A tryptophan stood on one strand of the target, a bacterial DUF3127 domain-containing protein, facing a helical minibinder of 68 residues.

Target sequence: MEINGKIVELLPVKSGQSANGEWRKQEYILETDGQYPKKICFMAWGDKIDQFNIKQGETVEVSVDLESREYNGRWYTDVKAWKVSRDGATSESSHSYDGQDYTDQQRPNIDSLDNDVIPF

Starting binder: SEEEFYEEMILMFLSMDPEEQERFLFWLKEQSPEALKRFYRMFLEGPSPGNAEEARRLDAFMRRHFNN

The two are predicted to dock like this:
């Protein structure tokens, strides 16, 4: 099952280290395209986080497995990524560091023009 | 609360693949053997037919690592 959209948020990585290795989980918020955009939270485990290398602002197609588990009378649904494809045909998903479009921090003031001290 | 903390860990454990589950259990034991024992007890007290394999793996882990 595939979901398509723009990665609008990367949630903090949860992890734990032991002598026997590390466990890791990252969740991502994908916003669908169309007239009625929806947000989908999906996750990746372990080395898949690095293999997928998802960045905020990217437009992606994510292959997911849906699995629900019941615990203590409640049902919880997991959206687990197993493949990520880049369909950047119209994507403005640009860079990992942006948030610097026009405000590329070339602010006309003190920035780096006059100042040899503060990088930016 | 403390119960919510363990419930959150149980839900996270149930979302993991078996390899991640084993790493998680080792990690939890290294943090506190008592925390792992409480996790185990709460896992068993929240009955779920769909989690039988996870319960069996957890039970095997507990037996292997808590002095049989």
């Amino acid at each position: 099952m595939e979901i398509n959209g723009k990665i609008v948020e990367l949630l903090p990585v949860k992890s734990g280290q032991s002598a026997n290795g590390e466990w890791r989980k990252q969740e991502y918020i994908l916003e669908t395209d169309g007239q009625y955009p929806k947000k989908i939270c999906f996750m990746a485990w372990g080395d898949k986080i690095d293999q997928f290398n998802i960045k905020q602002g990217e437009t992606v197609e994510v292959s997911v497995d849906l699995e629900s588990r019941e615990y203590n009378g409640r049902w919880y649904t997991d959206v687990k990524a197993w493949k990520v494809s880049r369909d950047g045909a119209t994507s403005e998903s640009s860079h990992s560091y942006d948030g610097q479009d026009y405000t590329d921090q070339q602010r006309p003031n003190i920035d780096s023009l006059d100042n040899d001290v503060i990088p930016f | 609360s403390e119960e919510e903390f363990y419930e959150e860990m149980i839900l996270m454990f149930l979302s993991m693949d078996p390899e991640e589950q084993e790493r998680f259990l080792f990690w939890l034991k290294e943090q506190s053997p008592e925390a792992l024992k409480r996790f185990y007890r709460m896992f068993l007290e929240g009955p779920s037919p769909g989690n039988a394999e996870e319960a069996r793996r957890l039970d095997a882990f507990m037996r292997r690592h808590f002095n049989n």

Every structure and outcome here was computed, so the verdicts reflect predictions about the interface rather than measured affinities.

At the start, binder Met12, Met16, Glu20, Phe24 and Trp27 surrounded that tryptophan, target Trp23. Binder Ile10 and Leu11 lay against target Tyr71, and binder Leu14 and Glu54 met target Arg69. Each candidate carried swaps in the binder and was compared with the reference, the best design up to that point.

## Candidate 1: positions 14, 24 and 30

Binding-wise, the variant with p.Leu14Glu, p.Phe24Asn and p.Glu30Thr was predicted to be severely impaired. It could not be placed reliably on the target. The original residues had touched target Arg69, Trp23 and Ser18, respectively. Making two hydrophobic contacts polar was plausibly costly, though no swap was tested alone.

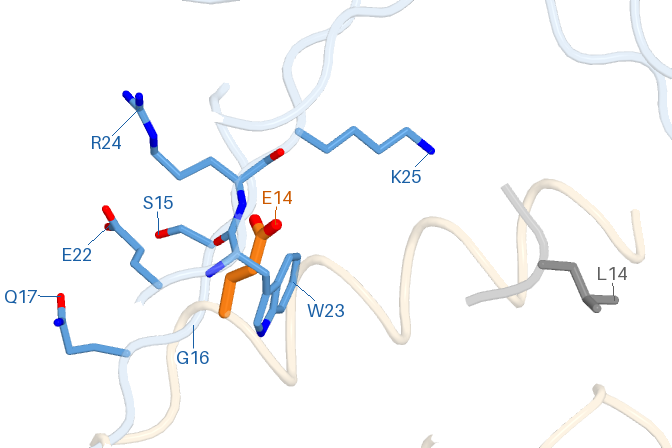
The p.Leu14Glu swap overlaid on the earlier pose, with the old side chain gray, the new one orange and target residues, including Gln17, Trp23 and Lys25, blue. Only one of the repeated predictions is pictured each time, with dashes for its possible hydrogen bonds; a bond that most other predictions lack is treated as absent in the text.

## Candidate 2: positions 23, 30 and 48

The combination of p.Arg23Gln, p.Glu30Leu and p.Ser48Thr was worth a look, because it greatly impaired predicted binding. No dependable complex emerged. Binder Glu30 and Ser48 had hydrogen-bonded to the backbones of target Ala19 and Glu70, respectively. Leucine's side chain cannot make such a bond, which may have contributed.

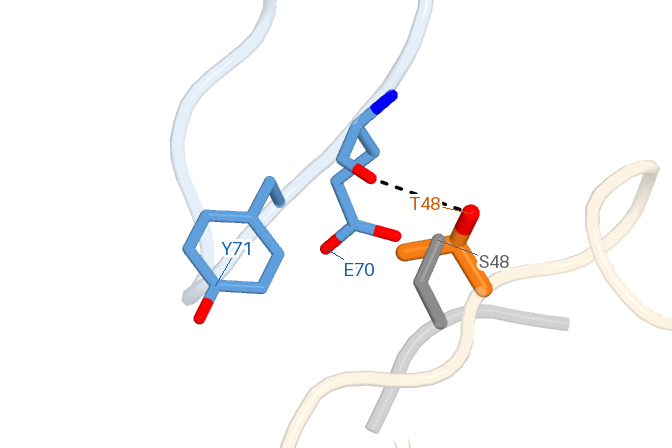
The p.Ser48Thr swap beside target Glu70 and Tyr71.

## Candidate 3: position 24

Modelled binding with p.Phe24Leu worsened. Leucine still touched target Trp23, but binder Ser48 lost its hydrogen bond to the backbone of target Glu70. Hydrophobicity alone seemed insufficient here: a flat aromatic ring probably fitted the tryptophan better than a smaller, branched side chain.

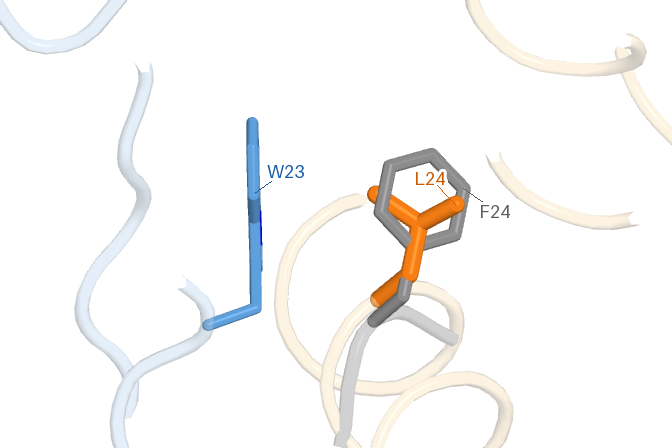
The p.Phe24Leu swap at target Trp23, with the old binder overlaid on the new pose.

## Candidate 4: positions 24, 30 and 54

Relative to the reference, p.Phe24Tyr, p.Glu30Met and p.Glu54Asp seemed to strongly disfavor modelled complex formation. The binder's placement became uncertain. The swaps added a hydroxyl near target Trp23, removed a hydrogen-bond partner for target Ala19 and shortened the acid paired with target Arg69. Any of these could have mattered.

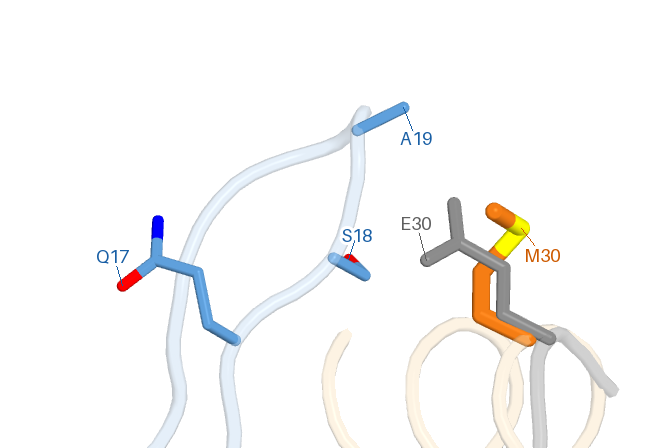
The p.Glu30Met swap beside target Gln17, Ser18 and Ala19.

## Candidate 5: positions 23, 36 and 48

Binding-wise, the variant with p.Arg23Asn, p.Leu36Met and p.Ser48Asn was predicted to be improved, and it became the reference. Where binder Arg23 had only grazed the surface, Asn23 hydrogen-bonded to target Asn20 and the backbone of target Glu22, and nestled against target Gly21 through Trp23. Binder Asn48 rested on target Tyr71, while positions 48 and 51 lost their bonds to target Glu70. Binder Asp17 gained salt bridges with target Lys48 and Lys80. Position 36 made no lasting target contact before or after. This candidate alone could not apportion the credit.

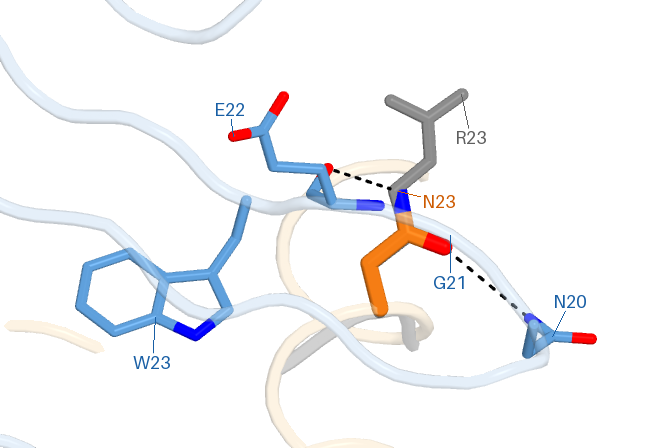
The p.Arg23Asn swap beside target Asn20 through Trp23, with the old binder overlaid on the new pose.

## Candidate 6: positions 11 and 23

The pair p.Leu11Pro and p.Asn23Glu merited a look, because it sharply impaired predicted binding. No trustworthy arrangement was found. Binder Leu11 had touched target Tyr71 and Tyr76 from the first helix, which proline, lacking a backbone amide hydrogen, may have distorted. Glutamate may also have been repelled by target Glu22.

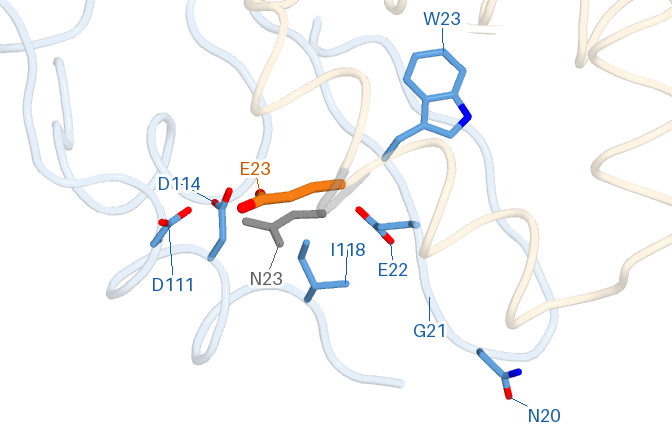
The p.Asn23Glu swap with target residues including Asn20, Glu22 and Trp23.

## Candidate 7: positions 27 and 38

Computed binding with p.Trp27Gln and p.Arg38Tyr worsened greatly. The binder found no convincing position. Its Trp27 had covered target Gly16, Gln17 and Trp23, whereas its Arg38 had only brushed target Phe120. Losing the broad indole ring was the likelier cause, although the swaps were not separated.

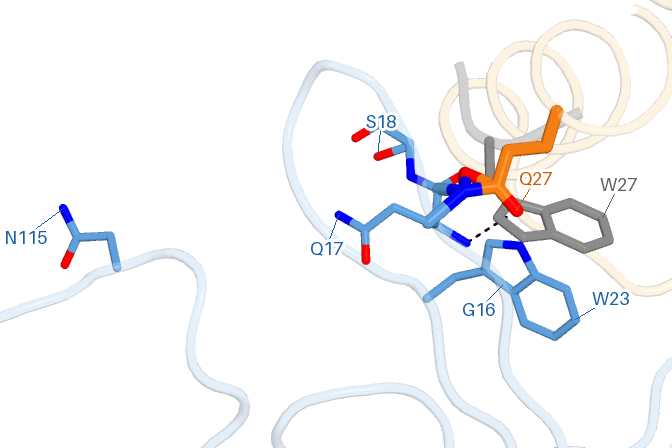
The p.Trp27Gln swap with target residues including Gly16, Gln17 and Trp23.

## Candidate 8: positions 23 and 48

Relative to the reference, p.Asn23Arg and p.Asn48Ser seemed to leave predicted complex formation about the same, and neither was kept. Binder Arg23 retained only the bond to the backbone of target Glu22. Binder Ser48 traded contact with target Tyr71 for the old bond to target Glu70, and binder Asp17 lost its bridge to target Lys48.

This candidate differed from the start only by p.Leu36Met, suggesting that methionine supplied much of the earlier gain. Target contacts did not explain why; better packing within the binder was one possibility.

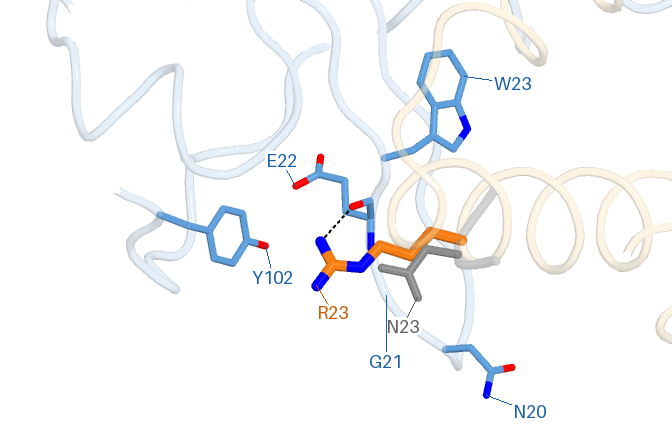
The p.Asn23Arg swap with target residues including Asn20, Glu22 and Trp23.

## Candidate 9: positions 5 and 54

Binding-wise, the p.Phe5Ile and p.Glu54Phe variant was impaired in the prediction. Binder position 5 exchanged target Ser112, Leu113 and Pro119 for Val117, and binder Trp27 gained contact with target Ile118. Binder Phe54 lay against target Arg69 but could not form glutamate's salt bridge, a plausible part of the loss.

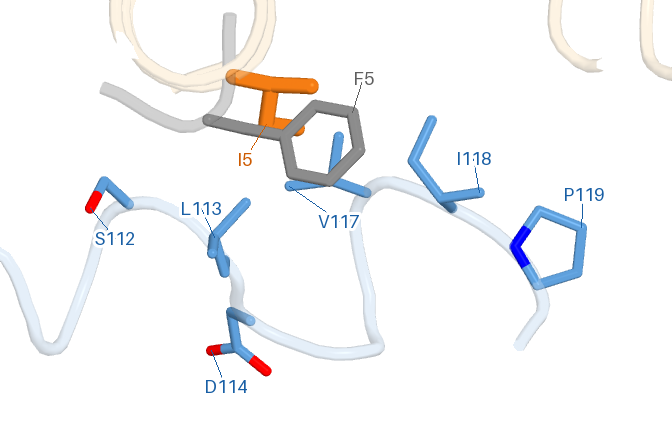
The p.Phe5Ile swap with target residues including Leu113, Val117 and Pro119.

## Candidate 10: positions 9, 15 and 26

The set p.Met9Trp, p.Ser15Glu and p.Phe26Val deserved a look, because it severely impaired modelled binding. The complex was left ill-defined. Binder Ser15 had fitted against target Trp45 and hydrogen-bonded to target Asp78, so glutamate may have brought both crowding and charge repulsion. Binder Phe26 had covered target Asn20 and binder Met9 had skimmed target Leu113, leaving other explanations open.

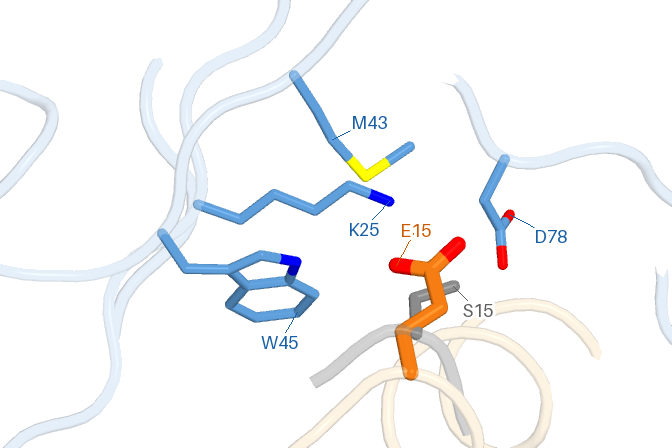
The p.Ser15Glu swap beside target Lys25, Met43, Trp45 and Asp78.

## Candidate 11: positions 12, 48 and 51

Predicted binding with p.Met12Tyr, p.Asn48Leu and p.Asn51Trp worsened sharply. No reliable placement resulted. Flexible binder Met12 had fitted against target Trp23 and Trp45, where a rigid ring may not have had room. The two loop swaps also removed amides near target Glu70 and Tyr71.

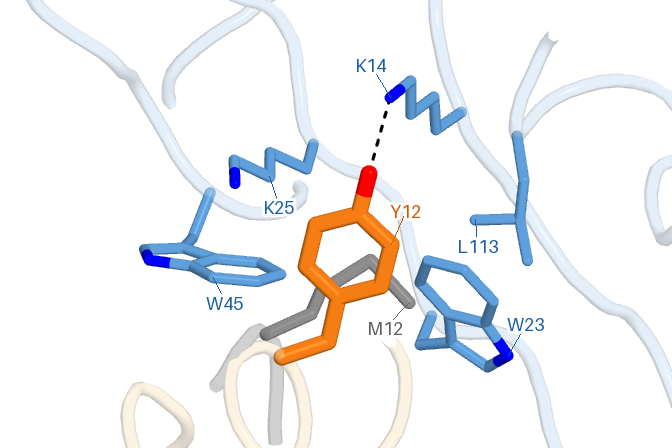
The p.Met12Tyr swap with target residues including Trp23, Lys25 and Trp45.

## Candidate 12: positions 24 and 32

Relative to the reference, p.Phe24Gln and p.Ser32Asn seemed to heavily disfavor computed complex formation. The new contacts were too uncertain to read. Removing the ring beside target Trp23 was a likely cause, given the leucine result, though replacing binder Ser32, which had touched target Phe120, could have added to it.

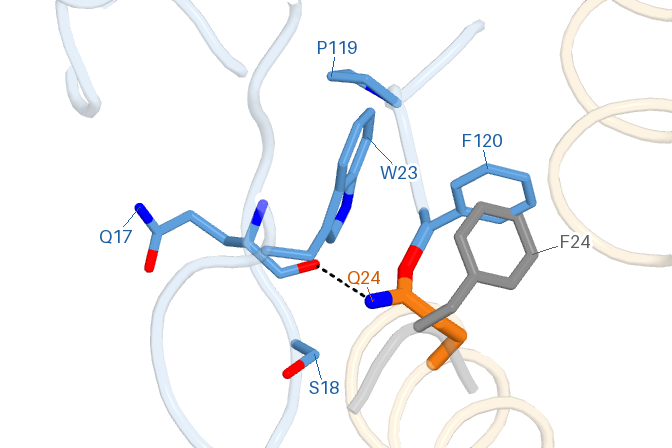
The p.Phe24Gln swap with target residues including Gln17, Trp23 and Phe120.

## Candidate 13: position 20

Binding-wise, the p.Glu20Met variant was improved in the model and became the reference. Glutamate had touched target Trp23 and hydrogen-bonded to the backbone of target Arg24. Methionine gave up that bond but reached both target Trp23 and Trp45, suggesting that a flexible nonpolar chain suited this aromatic patch.

Elsewhere, binder Gln31 met target Phe120, and binder Asn51 regained its bond to target Glu70. The gain came even though binder Asp17 lost its salt bridges and binder Ser15 lost a backbone hydrogen bond to target Trp45.

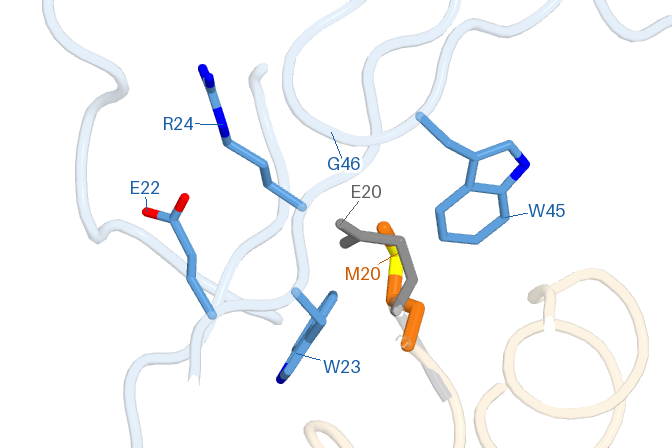
The p.Glu20Met swap with target residues including Trp23, Arg24 and Trp45.

## Candidate 14: positions 10, 12 and 24

The trio p.Ile10Leu, p.Met12Gln and p.Phe24Tyr was worth examining, because it greatly impaired predicted binding. Binder Leu10 and Tyr24 still touched target Tyr71 and Trp23, respectively, but binder Gln12 kept only target Trp45, losing Trp23 and Lys25. The binder shifted: its Pro47 reached target Tyr71, while its Phe5, Met16 and Gln31 left target Pro119, Trp23 and Phe120. Added polarity around the tryptophans may have loosened the cluster.

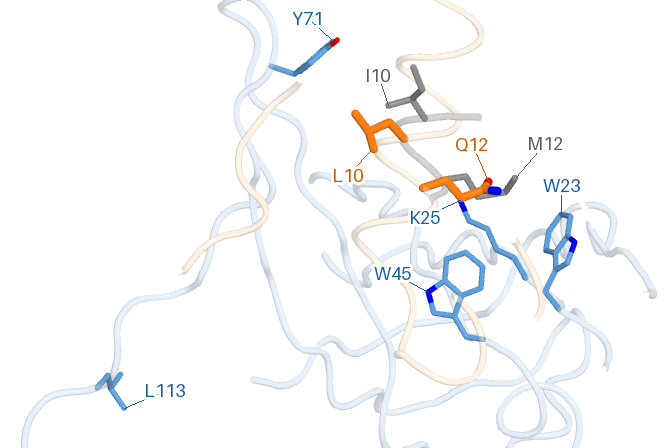
The p.Met12Gln and p.Ile10Leu swaps with target residues including Trp23, Trp45 and Tyr71.

## Candidate 15: position 35

Modelled binding with p.Ala35Tyr worsened. Alanine had sat against target Phe120, whereas tyrosine met target Ile118. Binder Gln31 and Ser32 also lost touch with target Phe120, suggesting that the bulky ring displaced it from a snug site.

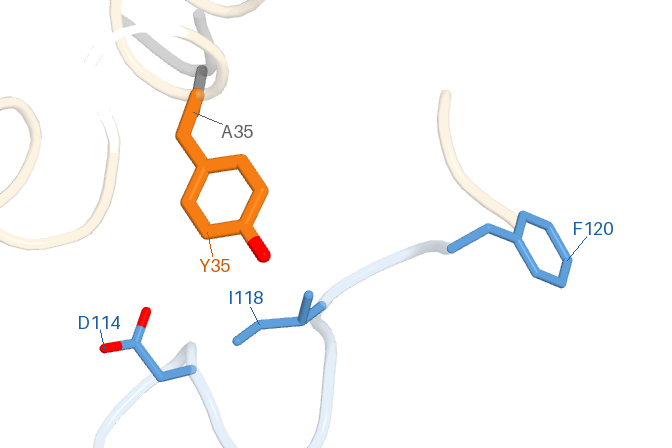
The p.Ala35Tyr swap beside target Asp114, Ile118 and Phe120.

## Candidate 16: positions 19 and 51

Relative to the reference, p.Glu19Lys and p.Asn51Leu seemed to favor predicted complex formation, and both were carried forward. Binder position 19 had no persistent target contact in either form. Binder Leu51 gave up the bond to target Glu70, only grazing it and Tyr71. New hydrogen bonds joined binder Ser15 to target Arg69 and binder Asn48 to target Asn72. The benefit may therefore have been indirect, and neither swap could be credited alone.

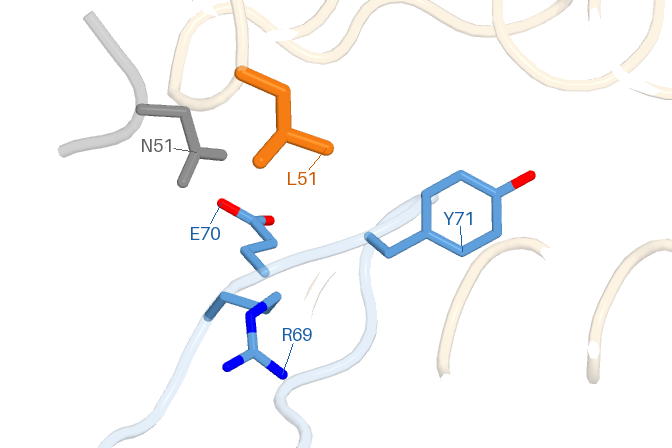
The p.Asn51Leu swap beside target Arg69, Glu70 and Tyr71.

## Candidate 17: positions 5 and 11

Binding-wise, the p.Phe5Met and p.Leu11Ile variant was predicted to be essentially unchanged, so the reference stayed. Binder Met5 kept target Phe120 but lost Ile118 and Pro119, while binder Ile11 kept target Tyr76 but lost Tyr71. The remaining hydrophobic contacts apparently sufficed.

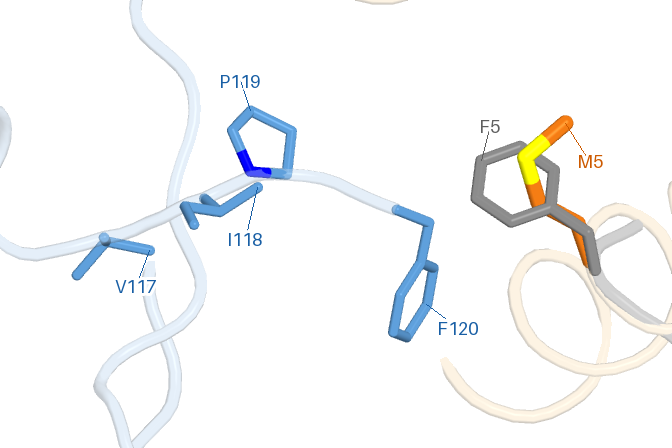
The p.Phe5Met swap beside target Val117 through Phe120.

## What the predictions favored

The best design was candidate 16, which carried p.Glu19Lys, p.Glu20Met, p.Arg23Asn, p.Leu36Met, p.Ser48Asn and p.Asn51Leu. It had a confidently modelled interface and far better predicted binding than the start.

Final binder: SEEEFYEEMILMFLSMDPKMQENFLFWLKEQSPEAMKRFYRMFLEGPNPGLAEEARRLDAFMRRHFNN

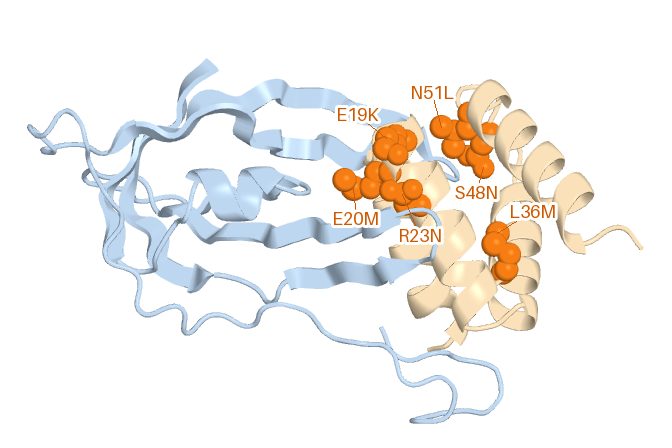
The whole final complex, with the target pale blue, the binder pale orange and side chains differing from the start as orange spheres.

The predictions favored a nonpolar cluster around target Trp23 and Trp45, built from flexible methionines at binder positions 12, 16 and 20 and aromatic rings at 24 and 27. Single swaps supported Met20 over glutamate and Phe24 over leucine; the rest was inferred from contacts and combined swaps. Aliphatic side chains at binder positions 10, 11 and 14 covered a second patch at target Arg69, Tyr71 and Tyr76.

Around these patches, the favored designs kept a small hydrogen-bonding serine at binder position 15 near target Asp78, and glutamates at binder positions 30 and 54. Binder positions 23 and 48 accepted either of two polar pairs, and 5 and 11 tolerated a conservative hydrophobic exchange. Binder Met36 and the Lys19 and Leu51 pair appeared useful despite little direct contact.

The predictions argued against replacing binder Phe24 or adding bulk at position 35. Less certainly, because these changes came with others, they disfavored proline in the first helix, polar or rigid replacements for binder Met12, removal of binder Trp27, and new acids facing target Glu22 or Asp78.